Nanobody variants against ribonuclease H

The target is ribonuclease H from Gammaproteobacteria: METTVTSNAKEVINAYTDGSCITQKCLGGWAFILTRADKELERSGHERKTTSNRMELTAAIKALEVIYKKYPNNPITVHTDSQYVKNGITTWIRCWKRNGWRRSDRKPVLNADLWQKLDELNESMNVSWEWVKAHNGHPLNERVHMLAYSAIPQK

The starting nanobody, numbered sequentially along its chain: DVQLVESGGGLVQPGGSLRLSCAASGFTLIEYLSGWFRQAPGKEREFIGAISAYTDRTFYAVSEWGRFTISRDNSKNTLYLQMNSLRPEDTAVYYCAAVRVSPGRPPSVLGYWGQGTLVTVSS

Backbone model:
């Protein structure tokens, strides 16, 4: 039995993402950490006039955009503790696409601009989603929480 | 009243060591993800490392390469940063922060920052 594997398989790219917002001020921060084998890349940023859910979506989008440019054919696992992102990817997005991105009250789906971008990226690459608890999470999930929080503007 | 207060900054020679302290009052530090950031003149704030809530697990930015060590003394409600082999490029204002790890409730404060302590490494 051959026990040595010639590595032609592409490495999994892990993306740890987080978004935070000071809701009363509408000031938000987002961050991601990408890992591939023993290499890491981290980025963060901020937005004004935003929400926590928009920052969670933005973090995932920004991570996948970097991967699309560098490793578009690698398998990807996105790690997030966002229930909003989980519900959208697993359930809501199929109905939204069928309904032209409109709610039953005929208003546009909330955050449709970001959902459409995320859907396009998710569909264009080999993406798996790992839903994690925020408490006692993976060290990288904890690190990305600190990064997103630190990116929020002080004022 | 709630605050984080950094101390231990100052002037140090290249190759020297310094230990920073961050004393928490008004809340129990072990309940928070807590850690250190720094901001050098003209640069963005940079993550150094952190220690997990309820555990002693630490993690660090890749760029620091093992010169810095974070610890927490729960009996003193204090976070520490031990910095060794200091270089001029480590000159910065050092901040501690404590961040809520569970999205609890009311949308008031996600966490706390200290006011900063200056570290100057002169050549």
């Amino acid at each position: 039995m051959e026990t040595t594997v010639t590595s032609n398989a592409k490495e999994v790219i892990n993306a740890y993402t987080d978004g935070s917002c000071i809701t009363q001020k509408c000031l938000g921060g987002w961050a991601f950490i990408l890992t591939r084998a023993d290499k890491e890349l981290e980025r963060s940023g901020h937005e004004r006039k935003t929400t926590s859910n928009r920052m969670e979506l933005t973090a995932a989008i920004k991570a996948l955009e970097v991967i699309y440019k560098k490793y578009p054919n690698n398998p990807i696992t996105v790690h997030t503790d966002s229930q909003y992102v989980k519900n959208g990817i697993t359930t809501w997005i199929r109905c939204w696409k069928r309904n032209g991105w409109r709610r039953s009250d005929r208003k546009p789906v909330l955050n449709a601009d970001l959902w459409q971008k995320l859907d396009e990226l998710n569909e264009s690459m080999n993406v798996s989603w790992e839903w994690v608890k925020a408490h006692n999470g993976h060290p990288l999930n904890e690190r990305v929480h600190m990064l997103a929080y630190s990116a929020i503007p002080q004022k | 009243d709630v605050q984080l207060v950094e101390s231990g900054g100052g002037l140090v020679q290249p190759g020297g060591s310094l230990r920073l302290s961050c004393a928490a009052s008004g809340f129990t530090l072990i309940e928070y993800l807590s850690g250190w950031f720094r901001q050098a003149p003209g640069k963005e704030r940079e993550f150094i490392g952190a220690i997990s809530a309820y555990t002693d697990r630490t993690f660090y930015a890749v760029s620091e390469w093992g010169r810095f060590t974070i610890s927490r003394d729960n009996s003193k409600n204090t976070l520490y940063l031990q910095m060794n082999s200091l270089r001029p490029e480590d000159t910065a204002v050092y901040y501690c922060a404590a961040v809520r790890v569970s999205p609890g409730r009311p949308p008031s404060v996600l966490g706390y920052w200290g006011q900063g302590t200056l570290v100057t490494v002169s050549s």

All structures and outcomes here come from computation, and none has been measured in an experiment.

1. What does Gly35Ala/Tyr112Arg do to the binder? Prediction: this CDR1 and CDR3 pair is deleterious, and the starting design remains the baseline. Binder Gly35 only grazes target Met146, while the backbone of binder Tyr112 hydrogen-bonds to target Tyr149. The variant cannot be placed reliably on the target, so its contacts are unknown. The added methyl group, the new positive charge or both could be responsible.

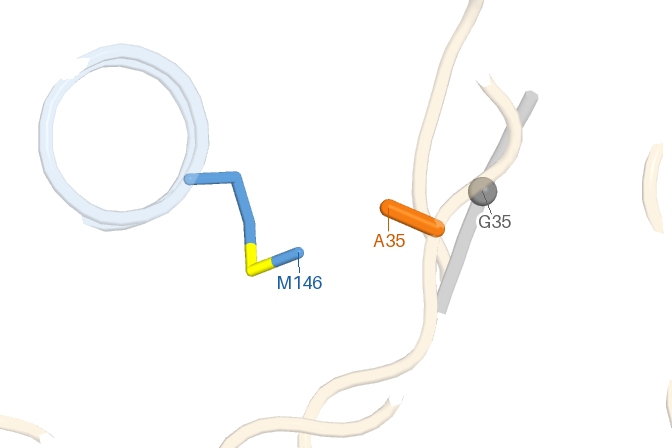
Gly35Ala near target Met146, with the old side chain in gray, the new one in orange and target residues in blue. Dashes in these pictures mark polar contacts in a single prediction; some don't hold up in repeat predictions, and the text doesn't count them.

2. How does Arg57Val, in CDR2, fare? Prediction: it is neutral, so the baseline stays. The arginine rests against target Pro139, whereas the shorter valine makes no lasting contact with the target. Giving up both that contact and a positive charge costs little, which suggests that the interface does not depend on this side chain.

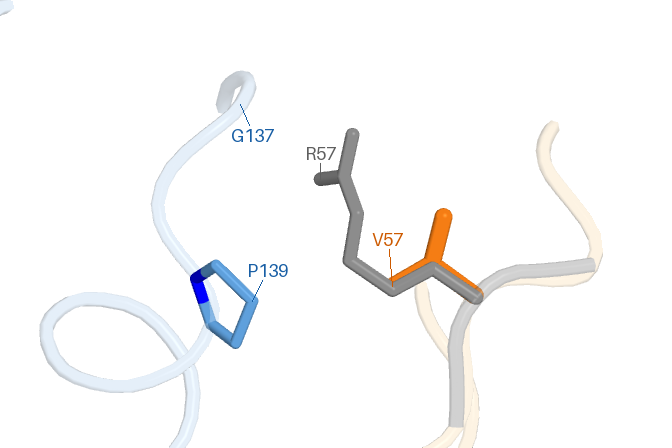
Arg57Val with target Gly137 and Pro139.

3. What follows from Gly35Lys/Pro103Asn, in CDR1 and CDR3? Prediction: the variant is far inferior by the score and is set aside. In the baseline, binder Gly35 and Pro103 make only glancing contact with target Met146 and Ala134, respectively. No dependable binding arrangement emerges for the variant. A long, charged lysine may fit poorly beside the nonpolar methionine, although removing the proline could also loosen CDR3.

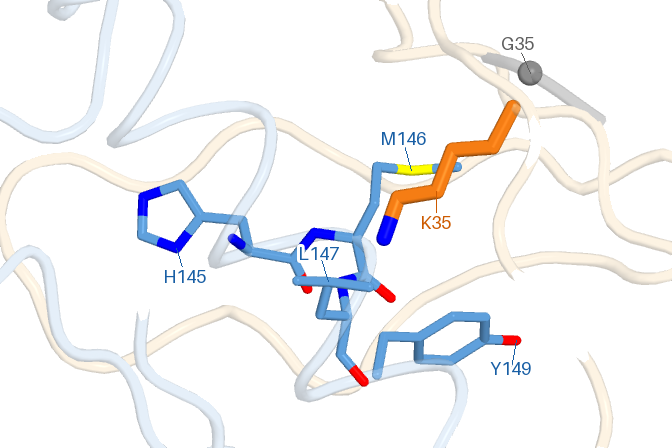
Gly35Lys laid onto the baseline's pose, with target His145, Met146, Leu147 and Tyr149.

4. What is the effect of Ser52Asp in the binder's CDR2? Prediction: this single mutation strongly destabilizes the complex and is dropped. The serine hydrogen-bonds to Glu142 on a target helix, while the variant has no well-defined position on the target. Aspartate normally cannot donate a hydrogen bond as a hydroxyl does, and it would bring a negative charge next to the glutamate. Both effects plausibly contribute.

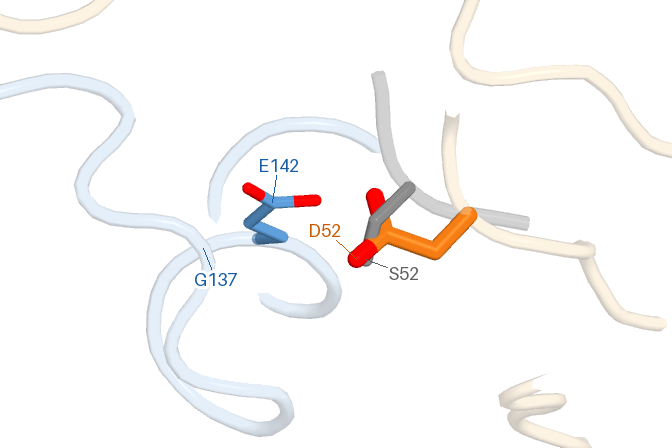
Binder Ser52Asp with target Gly137 and Glu142.

5. How does CDR3 respond to Pro107Ala/Gly111Ala? Prediction: the pair is highly deleterious, and the baseline is unchanged. Both original residues hydrogen-bond through their backbones, Pro107 to target Gln24 and Gly111 to target Tyr149. The variant's placement is too uncertain to show contacts. Proline and glycine have unusual backbone preferences, so alanine at either site may reshape the loop.

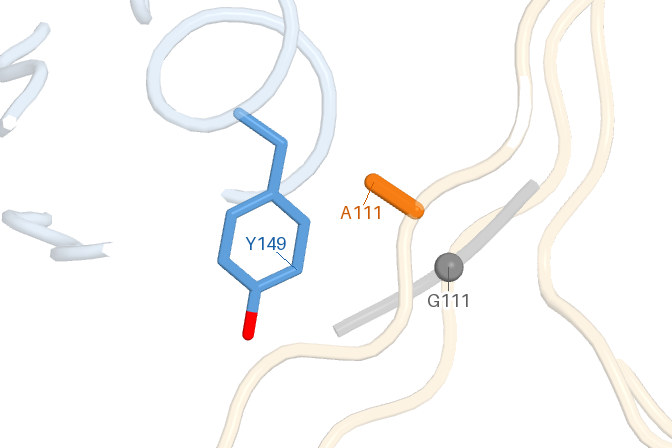
Gly111Ala with target Tyr149.

6. What happens with Gly35Ala/Ser52Arg, spanning CDR1 and CDR2? Prediction: by the score, this variant is far inferior, and it goes no further. The baseline has a light contact from binder Gly35 to target Met146 and a hydrogen bond from binder Ser52 to target Glu142. The variant yields no trustworthy complex. Arginine would complement the glutamate's charge but may be too large to replace serine, though its effect cannot be separated from the alanine's.

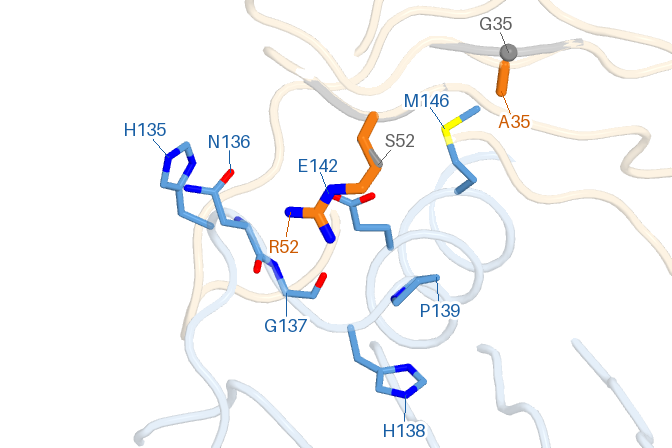
Gly35Ala/Ser52Arg laid onto the baseline's pose, with target residues including His135, Pro139, Glu142 and Met146.

7. What does Pro107Gly/Ser108Asn do in CDR3? Prediction: the pair strongly stabilizes the complex and becomes the baseline. Previously, the backbone of Pro107 bonded to target Gln24, which Ser108 only brushed. Now binder Gly107 and Val109 both form main-chain hydrogen bonds with the backbone of Cys21, on a target strand. Binder Asn108 lies against target Thr23 and bonds to its side chain and backbone. Elsewhere, binder Val109 meets target Ser20 and binder Leu33 reaches target His145, while binder Val99 leaves target Met146. Glycine's flexibility may let the loop pair with the strand's edge, but this variant alone cannot divide the credit.

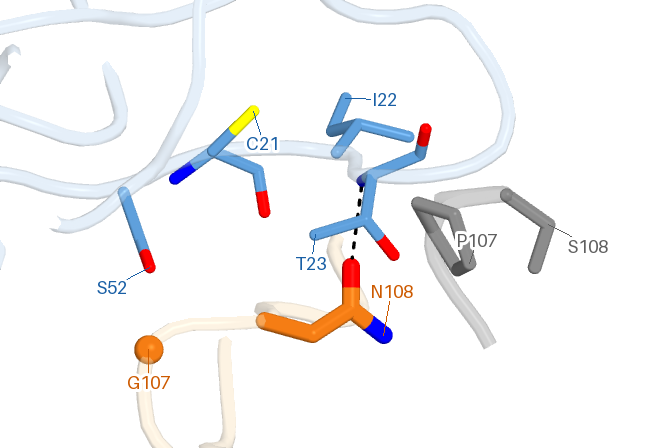
Pro107Gly/Ser108Asn with target Cys21, Ile22, Thr23 and Ser52, the earlier binder laid onto the variant's pose.

8. How does Val109Glu/Gly111Phe, in the same loop, compare? Prediction: it is inferior by the score and is not kept. Val109 sits against target Ser20 and Tyr149 and pairs with the Cys21 backbone, and glutamate retains none of this. Phe111 lies against target Tyr149 and Ser150 but lacks the glycine's backbone bond to Tyr149. Binder Asn108 also loses its bonds to target Thr23, and binder Leu33 parts from target His145. Replacing a nonpolar, strand-favoring valine with a charged residue may undo the pairing, and the phenylalanine could shift the loop too.

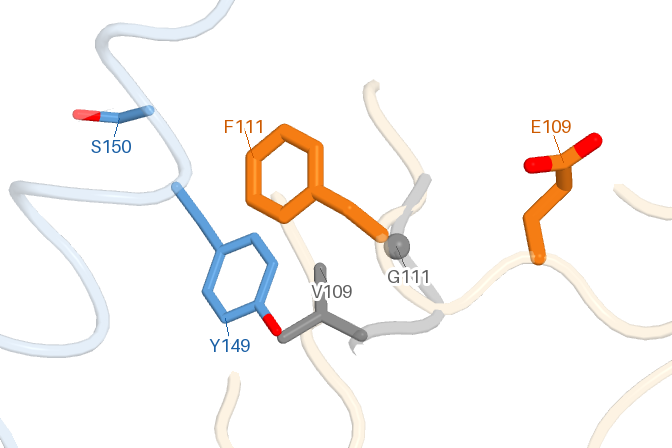
Val109Glu/Gly111Phe with target Tyr149 and Ser150, the earlier binder laid onto the variant's pose.

9. What comes of Gly107Ser/Tyr112Val, also in CDR3? Prediction: the complex is greatly destabilized, so the baseline holds. Ser107 loses the glycine's backbone pairing with target Cys21 and merely skims Thr23, while Val112 preserves the backbone bond to target Tyr149. Binder Asn108 loses a bond to target Thr23, binder Arg57 moves from target Gly137 to Pro139, and binder Val99 regains target Met146. The lost pairing suggests that the loop needs glycine at 107, although removing the aromatic ring at 112 may matter as well.

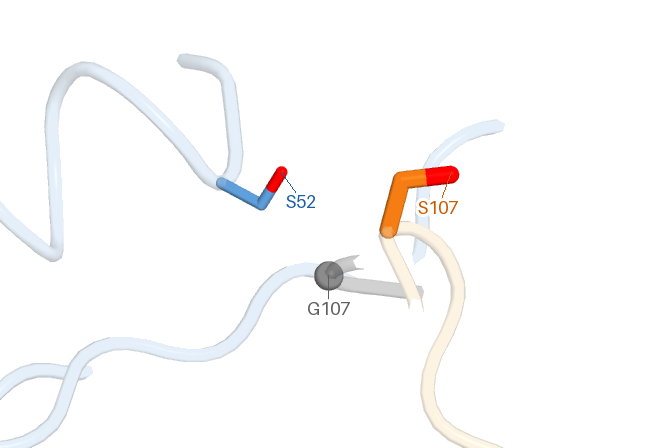
Gly107Ser with target Ser52.

10. Does Val101Asn, earlier in CDR3, change anything? Prediction: it is beneficial and joins the baseline. Valine makes only marginal contact with target His135 and His145. Asparagine settles against His135 and hydrogen-bonds to it. An amide can both donate and accept hydrogen bonds, which probably suits these histidines better than a purely nonpolar side chain.

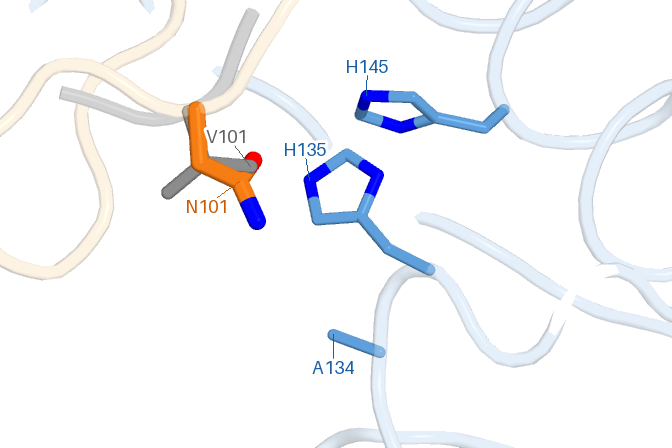
Val101Asn with target Ala134, His135 and His145.

11. What about Ser52Leu/Asn101Pro, in CDR2 and CDR3? Prediction: the combination is strongly deleterious and is discarded. Binder Leu52 still touches target Glu142, and binder Pro101 still touches target His135, but the hydrogen bonds made by serine and asparagine are gone. Binder Asn108 also fits less closely against target Thr23. Nonpolar contact seems a poor substitute for these polar bonds, though either mutation could account for most of the loss.

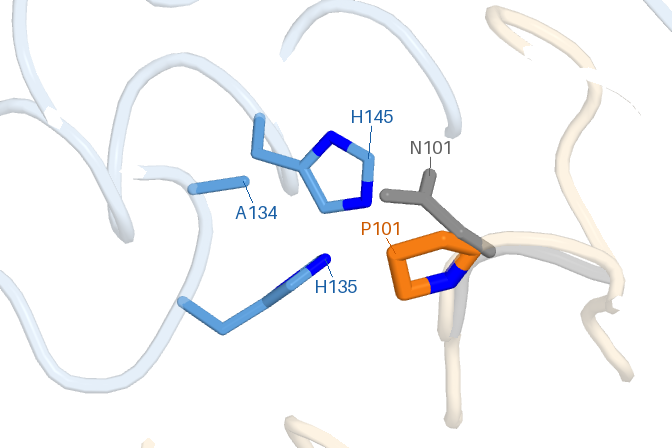
Asn101Pro with target Ala134, His135 and His145.

12. How does Ser34Ala, in CDR1, perform? Prediction: it is about level with the baseline by the score and is not adopted. Serine and alanine both sit at the fringe of target Met146. The hydroxyl forms no bond to the target, which may be why removing it matters so little.

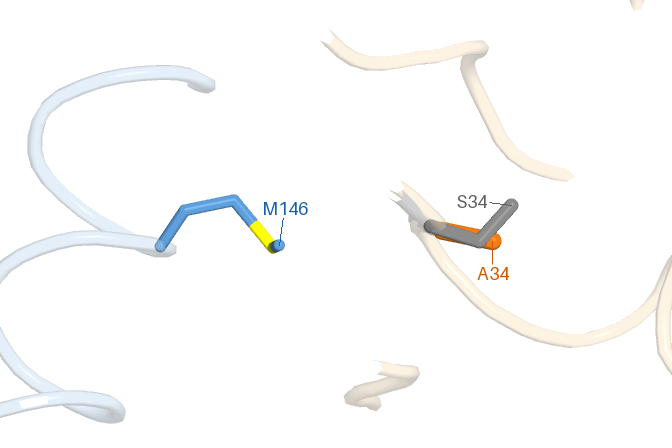
Ser34Ala with target Met146.

13. What if Asn108Ser restores the starting residue at this CDR3 position? Prediction: the mutation is neutral, and the baseline keeps asparagine. Serine still hydrogen-bonds to target Thr23, but it lacks the asparagine's close packing and its bond to that residue's backbone. Those extra contacts appear dispensable, which points to Pro107Gly as the likelier source of the gain in variant 7.

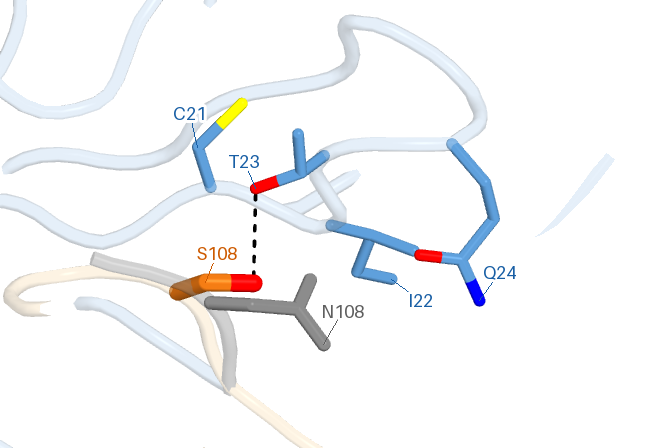
Asn108Ser with target Cys21, Ile22, Thr23 and Gln24.

14. What results from Ser34Ala/Leu110Ile, in CDR1 and CDR3? Prediction: the variant is superior by the score, and both mutations enter the baseline. Binder residue 34 still only grazes target Met146, and neither leucine nor isoleucine at 110 holds a target contact. Binder Asn108 trades its bond to the backbone of target Thr23 for one to target Ser52. Since Ser34Ala alone is neutral, the gain probably requires Leu110Ile, by itself or in combination. The contacts at the mutated sites do not explain it.

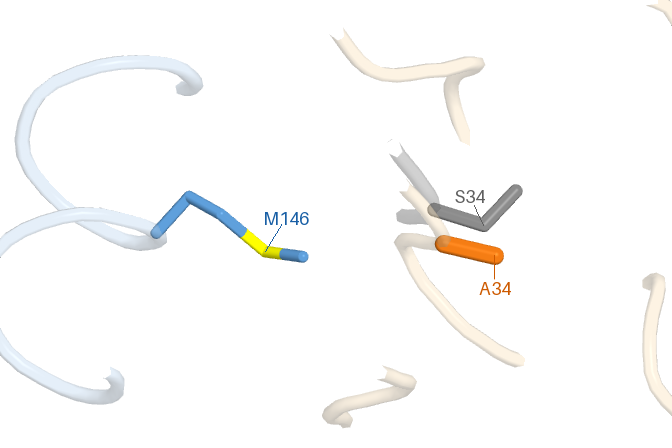
Ser34Ala shown beside target Met146.

15. Where does Arg57Gln/Asn108Leu, in CDR2 and CDR3, stand? Prediction: it leaves the complex about as stable as before, and the baseline is retained. Gln57 keeps the arginine's hydrogen bond to the backbone of target Gly137, with less packing. Leu108 gives up the bond to target Ser52 and leans on target Cys21. Meanwhile, binder Asn101 gains packing against target His135 and a bond to His145. Both mutated positions seem tolerant, although opposing effects could be cancelling.

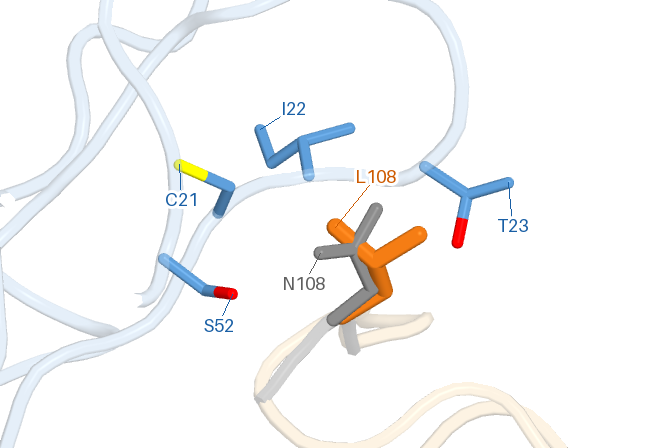
Asn108Leu with target Cys21, Ile22, Thr23 and Ser52.

The best design overall is variant 14, which carries Ser34Ala/Val101Asn/Pro107Gly/Ser108Asn/Leu110Ile. It is far superior to the start by the score, and its interface is modelled with confidence.

Its sequence is: DVQLVESGGGLVQPGGSLRLSCAASGFTLIEYLAGWFRQAPGKEREFIGAISAYTDRTFYAVSEWGRFTISRDNSKNTLYLQMNSLRPEDTAVYYCAAVRNSPGRPGNVIGYWGQGTLVTVSS

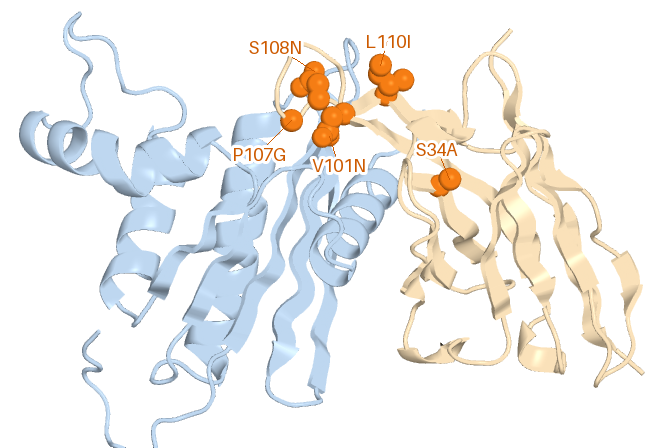
The whole final complex, with the target in pale blue, the binder in pale orange and the side chains that differ from the start as orange spheres.

The predictions favor a binder that covers the target's helical surface from Pro139 to Ser150 with nonpolar and aromatic side chains. Binder Leu33, Phe37 and Phe47 gather around target Met146, binder Phe59 covers target Pro139, Glu142 and Arg143, and binder Val99 and Trp113 meet target Tyr149. These binder positions are never varied, so the evidence for them is structural only.

In CDR3, the predictions favor backbone pairing with target Cys21, supported by glycine at binder position 107 and valine at 109, while Gly111 and Tyr112 offer backbone bonds to target Tyr149. Small polar residues are preferred at two other binder sites: serine at 52, facing target Glu142, and asparagine at 101, near target His135, although the latter's bond does not persist in the final model. Isoleucine at 110 is favored alongside Ala34 for unclear reasons, and positions 57 and 108 accept varied side chains.

The clearest thing to avoid is an acidic residue at binder position 52. The predictions also disfavor variants with bulky residues there, replacements for Gly35, Gly107, Gly111 or Tyr112, proline at 101 or glutamate at 109, but each of those cautions rests on paired mutations.